A leucine on a loop of the target, a bacterial HicB family protein, lies where several residues of a designed minibinder converge. Beside it runs a strand, and beyond that a helix offers a nonpolar surface edged with acidic side chains.

Target sequence: MKDFLEYKDYLGSVHFNADDEIFYGKIECIDDLISFEGNTVNDLKTAFIEAVEDYIELCKEAGKPAEKSYKGSFNIRISPAIHKKAKRQAIMQGISLNQFIQQAVEQAVTYNARQI

Starting binder, 63 residues: DDDDDDELAELFRRLLILAAKNPRYYIFYLRLIRRYKSSGGDSKVRARIARQLRRALQAAADR

Co-folded model of the target and the binder:
């Protein structure tokens, strides 16, 4: 698992700049650039939270929708063979391919967390 | 100091020009301007702002 900061469904990257001797990052998975930095890990975490709050507020003031790191929509690329099998399963179940993939992802995410 | 203020003004000018061409930098610009205006002249805050500006401008130049 990669190390990311998370706040209000925003992801923040973590890096270190040796020349400036500072921790820094940016809000990930959005097109807008929002960066933050701190001298310590705790400072970096605080700066990240402040950056997220500032981003949301400034987007409101500028009249643009704030982007989210988690949109619930994404593109995938899978092998043609798996694509065919997934489409056939969706048809057999009477659901869309999109619904089938959502169910499969949901099962994978919850299965490992619910080992009974 | 005056030299630091001149650099910071130039960095903001360069970022504003960049934001005019690429809207991904606009909110970043607005955020740093707000922090600059609210800093009350604090040299540590201005240094942090300058560092962020330099990093963003360098990254844009590398693209």
């Amino acid at each position: 698992m990669k190390d990311f900061l998370e706040y209000k469904d925003y992801l923040g990257s973590v890096h270190f700049n040796a020349d400036d001797e500072i921790f820094y990052g940016k809000i990930e998975c959005i097109d807008d650039l929002i960066s933050f930095e701190g001298n310590t890990v705790n400072d970096l975490k605080t700066a990240f939270i402040e950056a997220v709050e500032d981003y949301i507020e400034l987007c409101k003031e500028a009249g643009k929708p704030a982007e989210k790191s988690y949109k619930g929509s994404f593109n995938i690329r899978i092998s043609p063979a798996i694509h065919k099998k997934a489409k056939r399963q969706a048809i057999m179940q009477g659901i869309s391919l999109n619904q089938f993939i959502q169910q499969a992802v949901e099962q994978a995410v919850t299965y490992n967390a619910r080992q009974i | 100091d005056d030299d630091d203020d001149d650099e910071l003004a130039e960095l903001f000018r360069r970022l504003l020009i960049l934001a005019a061409k690429n809207p991904r930098y606009y909110i970043f610009y607005l955020r740093l301007i707000r922090r600059y205006k609210s800093s009350g002249g604090d040299s540590k805050v201005r240094a942090r702002i300058a560092r962020q500006l330099r990093r963003a401008l360098q990254a844009a130049a590398d693209r």

All structures and binding changes described here are predictions of a computational model, not observations.

The binder's second helix brings Arg24, Tyr25 and Phe28 against that leucine, the target's Leu33, while Ile27, Arg31 and Arg34 reach the target's helix. From the binder's third helix, Arg51, Gln52 and Arg55 meet the target's strands and a neighbouring loop. Each step makes one or two swaps in the reference, the best design so far, which is initially the starting binder.

## Step 1: R34H/R51N

There is reason to expect that R34H/R51N weakens binding. The binder's Arg34 forms salt bridges with the target's Glu57 and Glu61, whereas histidine keeps only the contact with Leu58. Asparagine at binder position 51 gives up arginine's contact with the target's Asp20 and its bridge to Glu37. Both swaps remove positive charge from acidic surroundings, and this step cannot separate their effects.

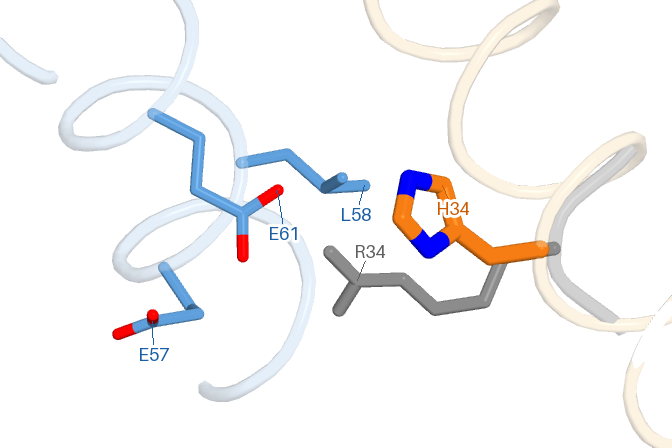
R34H beside the target's Glu57, Leu58 and Glu61, with the old side chain gray, the new one orange and target residues blue. Each close-up shows one of several predicted models, with close polar atoms joined by dashes; the description keeps to bonds found in a majority of the models.

## Step 2: R24Q/I27G

With R24Q/I27G included, the binder is predicted to fall far below the reference. The model cannot place it reliably, so its new contacts are unknown. In the reference, Arg24 hydrogen-bonds to the target's loop, and Ile27 nestles among the target's Ile34, Tyr55, Leu58, Cys59 and Lys64. Glycine cannot fill that space and tends to destabilize helices, a plausible cause, although the glutamine may contribute.

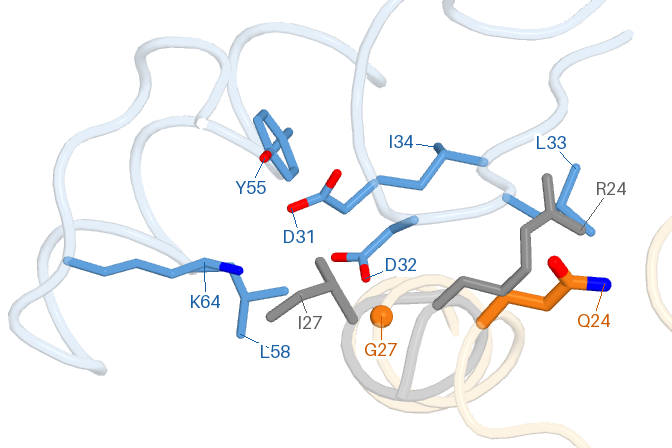
R24Q/I27G with the target's Asp31 to Ile34, Tyr55, Leu58 and Lys64.

## Step 3: F28V/R48Q

Carrying F28V/R48Q, the binder is expected to bind worse than the reference. The ring of its Phe28 rests against the target's Leu33, but the smaller valine only grazes Leu33 and Ile34. Binder position 48 is marginal to the interface as either arginine or glutamine. Reduced nonpolar contact is a reasonable explanation, though neither swap is isolated.

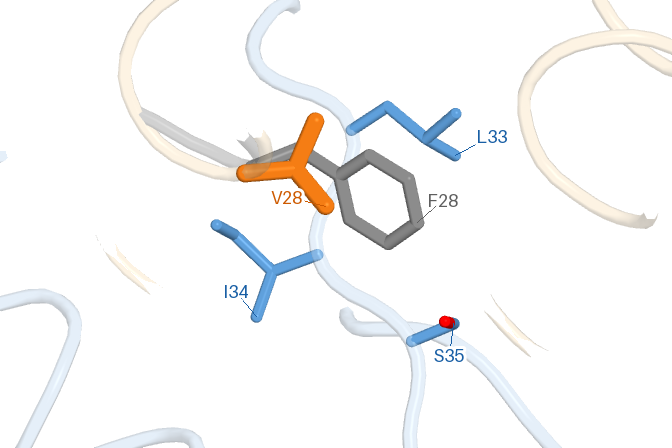
F28V beside the target's Leu33, Ile34 and Ser35.

## Step 4: R24E

As a variant of the reference, R24E is a weaker binder in the model. The binder's Arg24 sits close to the target's Lys26, so reversing its charge might seem helpful. Glutamate, however, keeps only the main-chain hydrogen bond with the target's Leu33 and loses the bond to the Asp31 backbone. Its negative charge is probably unwelcome beside the target's Asp31 and Asp32.

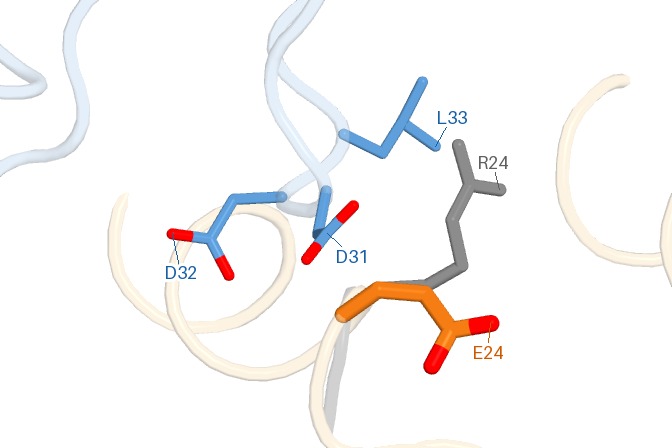
R24E beside the target's Asp31, Asp32 and Leu33.

## Step 5: R24W/F28Y

By the model's reckoning, R24W/F28Y binds more weakly than the reference. Tryptophan leans on the target's Asp32 but loses the hydrogen bond to the Asp31 backbone. Tyrosine extends the contact of binder position 28 from the target's Leu33 to Ile34 and Ser35. It also hydrogen-bonds to Ser35, while the binder's Gln52 ceases to. The added contacts bring no net benefit.

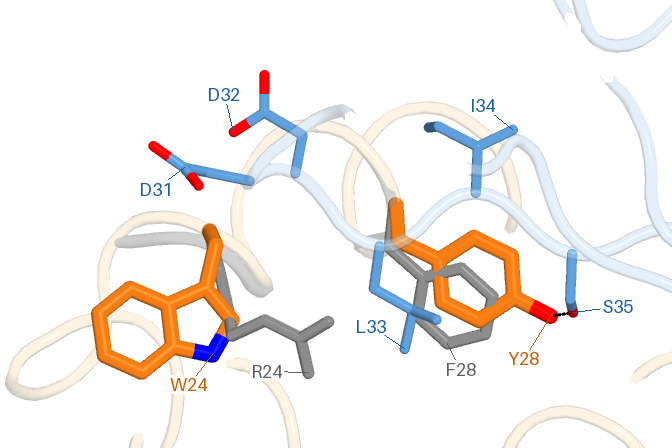
R24W/F28Y along the target's Asp31 to Ser35.

## Step 6: R24Y

R24Y can be expected to leave binding about where it is, and the reference stands. Tyrosine keeps the main-chain bond with the target's Leu33 and lies against Asp31 instead of hydrogen-bonding to its backbone. Neither that bond nor a positive charge is therefore indispensable at binder position 24; the ring's contact may compensate.

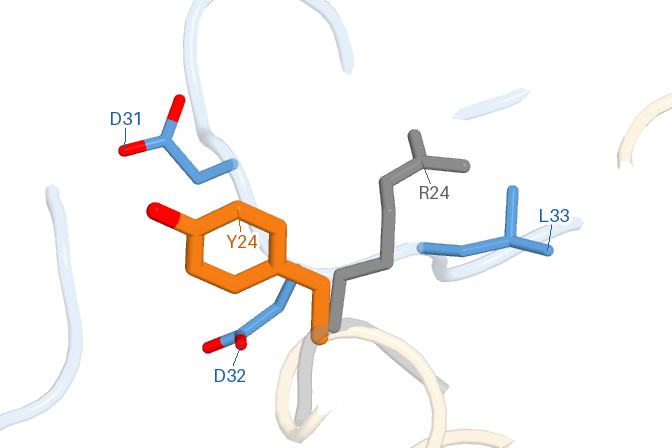
R24Y beside the target's Asp31, Asp32 and Leu33.

## Step 7: R31K

With R31K in place, the binder is predicted to track the reference closely, without replacing it. Like arginine, lysine lies along the target's Ala51, Asp54 and Leu58 and forms a salt bridge with Asp54. Only the hydrogen bond to the Ser35 backbone is lost at this position. A long aliphatic stem with a positive tip appears sufficient.

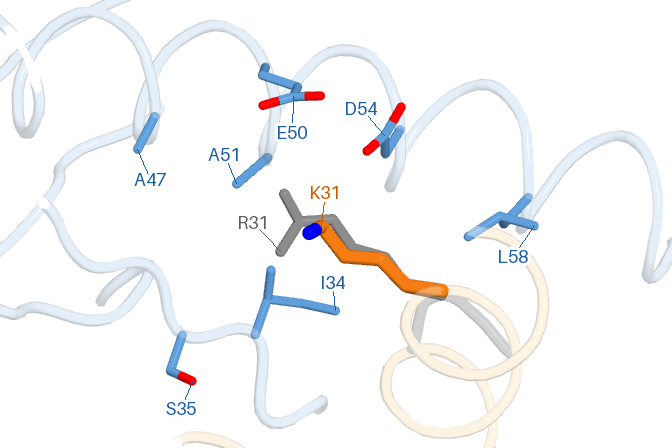
R31K among the target's Ser35, Ala51, Asp54 and Leu58.

## Step 8: R34H

Carrying R34H alone, the binder is modelled to bind much like the reference, which is retained. Histidine makes no lasting contact, giving up the target's Leu58 and the bridges to Glu57 and Glu61. Those bridges evidently contribute little, perhaps because water competes for them. The loss in step 1 thus points to R51N, alone or in combination.

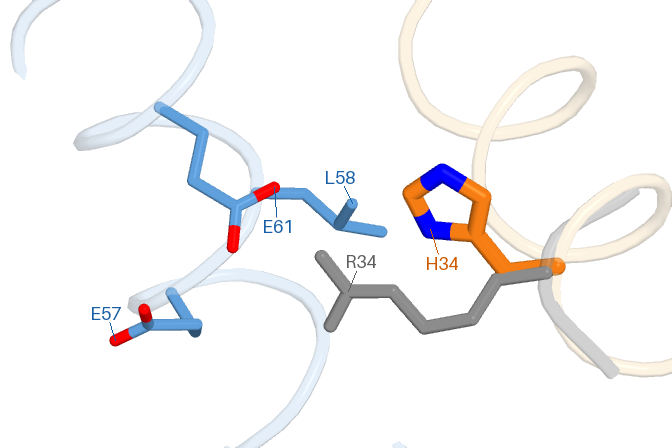
R34H near the target's Glu57, Leu58 and Glu61.

## Step 9: R48W/R55K

R48W/R55K turns the reference into a far weaker predicted binder. Tryptophan at binder position 48 only brushes the target's Glu37, much as arginine does. The binder's Arg55 bridges the target's Asp20 and Glu37 and lies against Tyr24, whereas lysine makes just a glancing contact with Glu37. Arginine's reach and broad guanidinium group may be needed here, although the bulky tryptophan could share responsibility.

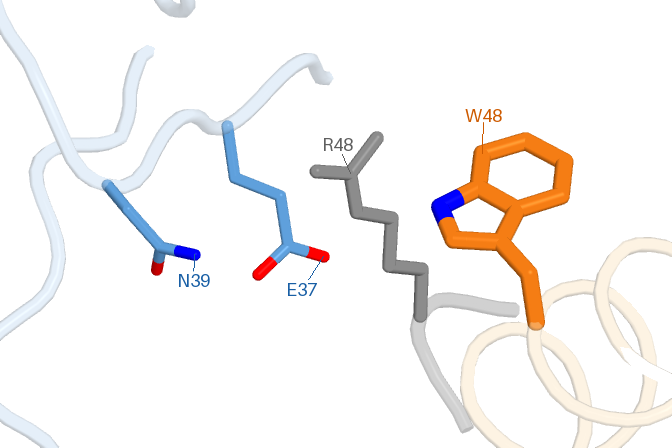
R48W near the target's Glu37 and Asn39.

## Step 10: L30A/R55I

The model rates L30A/R55I a weaker binder than the reference. Binder position 30 hardly reaches the target's Leu58 before or after. Isoleucine at position 55 loses all of arginine's contacts, and although the binder's Arg51 now bridges to the target's Asp20, this does not make up the deficit. The result again suggests a role for Arg55, without isolating it.

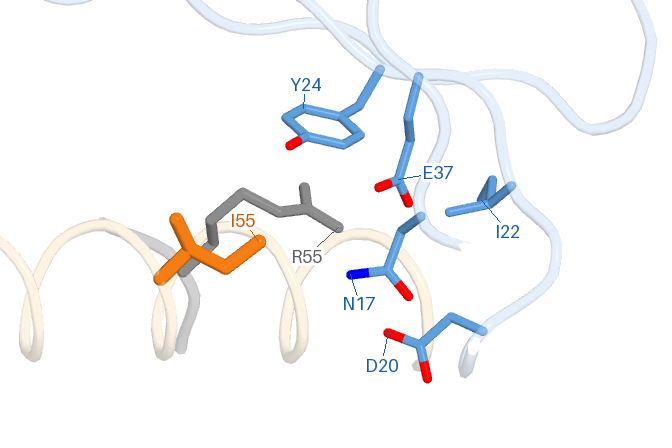
R55I near the target's Asp20, Ile22, Tyr24 and Glu37.

## Step 11: F28N

There is reason to expect weaker binding from F28N. Asparagine still touches the target's Leu33 and also reaches Ile34, but a small polar amide is a poor partner for these hydrocarbon side chains. Together with the valine of step 3, this suggests that binder position 28 benefits from a large nonpolar face.

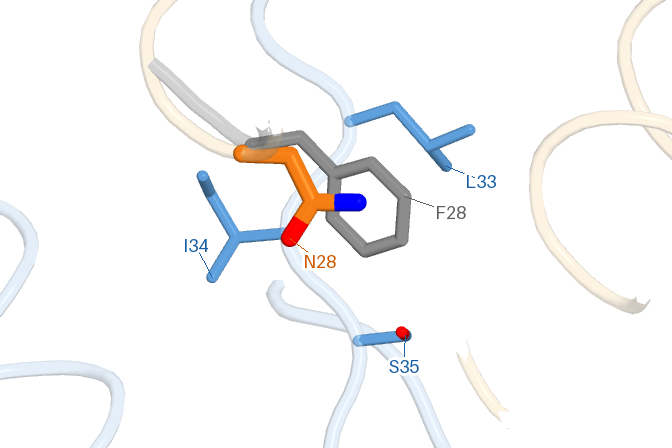
F28N beside the target's Leu33, Ile34 and Ser35.

## Step 12: R34K/R51D

As long as R34K/R51D is included, the binder is predicted to underperform the reference. Lysine at binder position 34 pairs with the target's Asp54 instead of Glu57 and Glu61. Aspartate at position 51 loses contact and brings negative charge near the target's Asp20 and Glu37. As in step 1, the binder's Arg55 also leaves the target's Tyr24. Since position 34 tolerates histidine, R51D is the likelier cause.

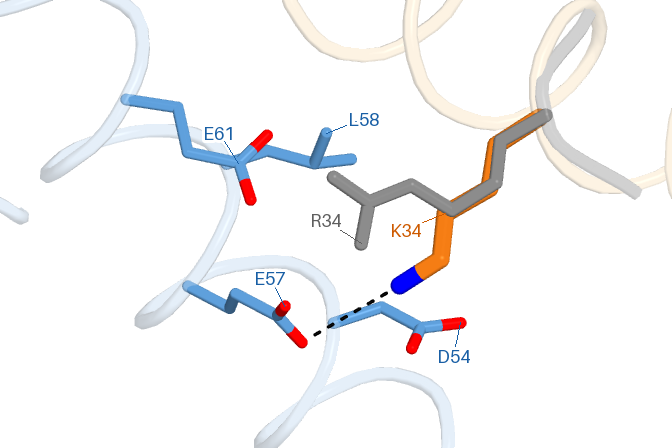
R34K beside the target's Asp54, Glu57, Leu58 and Glu61.

## Step 13: R24W

Carrying R24W alone, the binder binds worse than the reference in the model, so this swap could account for step 5. Tryptophan again keeps the main-chain bond with the target's Leu33 and contacts Asp32. The tolerated tyrosine lies against Asp31 instead, which suggests that the size or placement of the ring matters more than aromatic character.

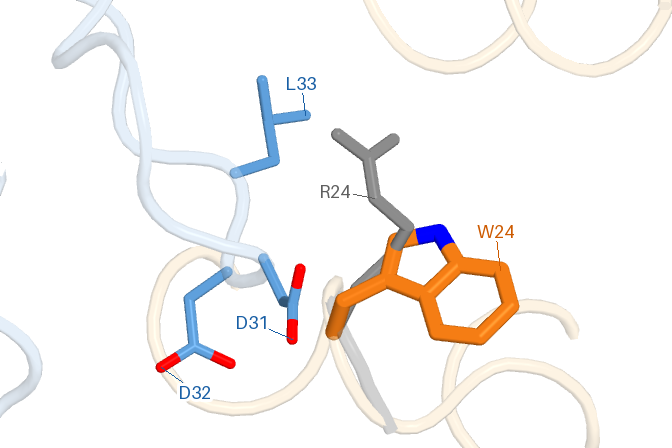
R24W beside the target's Asp31, Asp32 and Leu33.

## Step 14: A59E

As a variant of the reference, A59E is predicted to be a stronger binder, and it becomes the new reference. Alanine at this position in the third helix makes no lasting contact, and glutamate only skims the target's Leu33. Elsewhere, the binder's Phe28 gains the target's Ile34 and Ser35, and its Leu30 gains Leu58. Similar shifts occur in weaker variants, so the contacts do not explain the improvement.

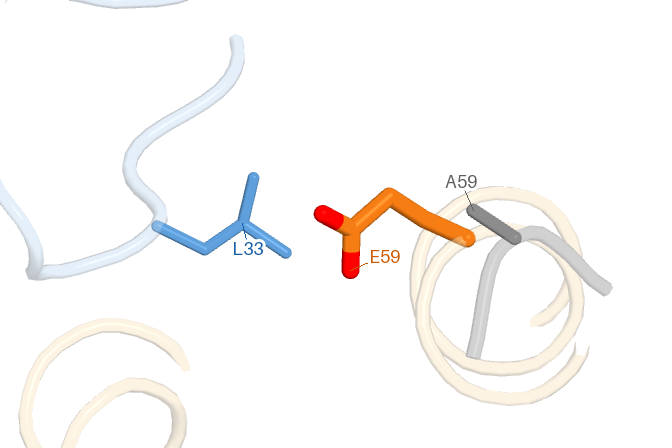
A59E near the target's Leu33.

## Step 15: Y25V

By the model's reckoning, Y25V binds more weakly than the new reference. Valine still meets the target's Leu33, but the binder's Phe28 loses its contact with that residue. The tyrosine ring may both cover Leu33 and help position its neighbour. A salt bridge appears between the binder's Glu59 and the target's Lys26 without offsetting the loss.

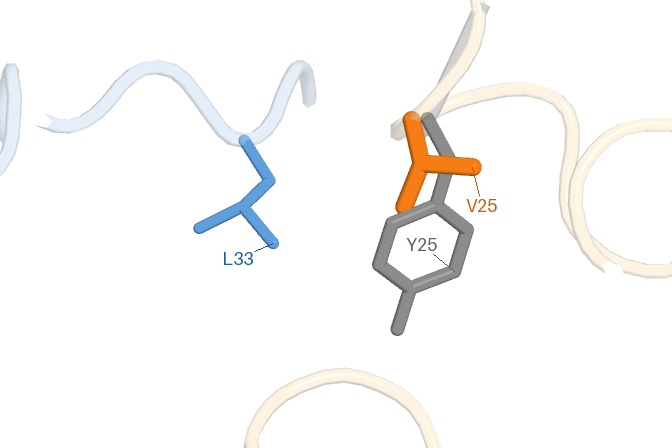
Y25V beside the target's Leu33.

## Step 16: I27F/F28H

I27F/F28H is expected to weaken binding. Phenylalanine at binder position 27 keeps most of isoleucine's partners and adds the target's Asp32 and Ala62, but loses Ile34. Histidine at position 28 also loses Ile34, while hydrogen-bonding to Ser35. A poorer fit of the larger residue, the polarity of histidine, or both could be responsible.

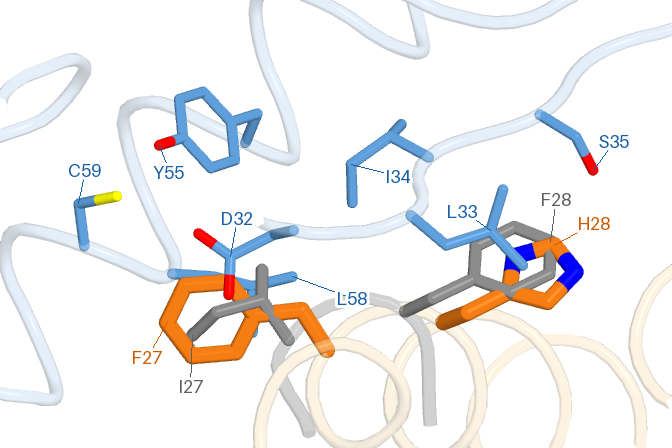
I27F/F28H among the target's Asp32 to Ser35, Tyr55, Leu58 and Cys59.

## Step 17: L32M/R48S

With L32M/R48S included, the binder is predicted to outbind the reference, and both swaps are kept. Neither leucine nor methionine at binder position 32 makes lasting contact with the target. Serine at position 48 hydrogen-bonds to the target's Glu37, which arginine only grazes. The binder's Arg24 also settles against the target's Asp32 and Leu33, and its Gln52 bonds to Ser35. The serine offers the most direct explanation, but an indirect effect of methionine cannot be excluded.

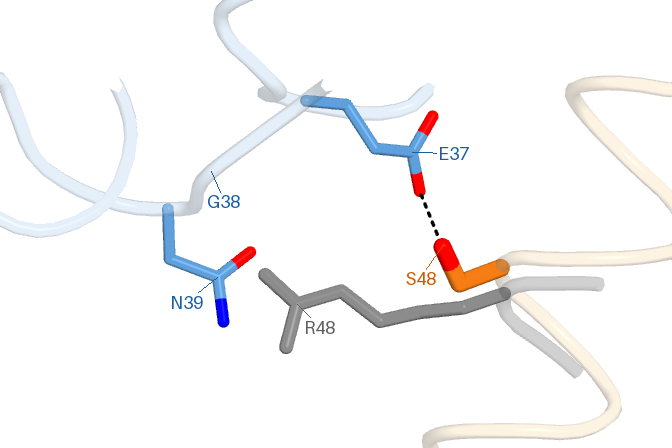
R48S beside the target's Glu37, Gly38 and Asn39.

## The resulting design

The best design overall carries L32M/R48S/A59E and is predicted to bind better than the starting binder. Its confidently modelled interface includes a salt bridge from the binder's Glu59 to the target's Lys26.

Final binder: DDDDDDELAELFRRLLILAAKNPRYYIFYLRMIRRYKSSGGDSKVRASIARQLRRALQEAADR

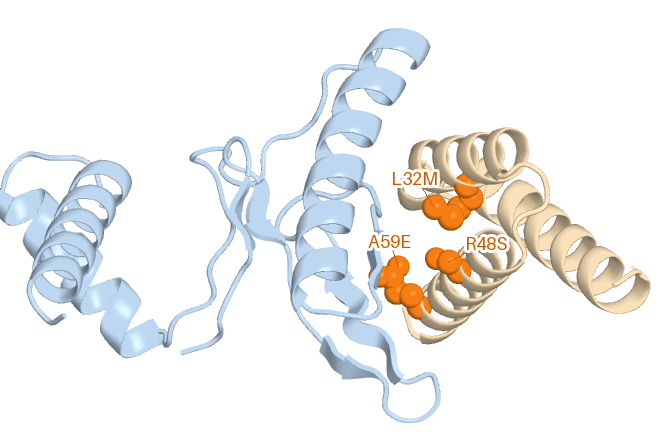
The whole final complex, with the target pale blue, the binder pale orange and the side chains that differ from the start as orange spheres.

## What the target asks of a binder

The predictions favor a nonpolar centre: binder Tyr25 and Phe28 over the target's Leu33, and binder Ile27 between the target's Ile34 and its helix. Smaller or more polar replacements at positions 25 and 28 fare worse, as do the paired swaps placing glycine or phenylalanine at 27. Beside this centre, binder position 24 accepts arginine or tyrosine, but glutamate and tryptophan are best avoided. Position 31 suits a long cation, arginine or lysine, that can pair with the target's Asp54, whereas the salt bridges of position 34 appear dispensable.

Opposite the target's Asp20 and Glu37, the predictions favor keeping the binder's Arg51 and Arg55, although the evidence comes from paired swaps. They also favor glutamate at binder position 59, within reach of the target's Lys26, and serine at 48, bonding to Glu37 and tested only alongside Met32. Extra contacts alone are a poor guide: the favored designs keep nonpolar side chains over the target's nonpolar patch and offer cations or hydrogen-bond donors to its acidic surroundings.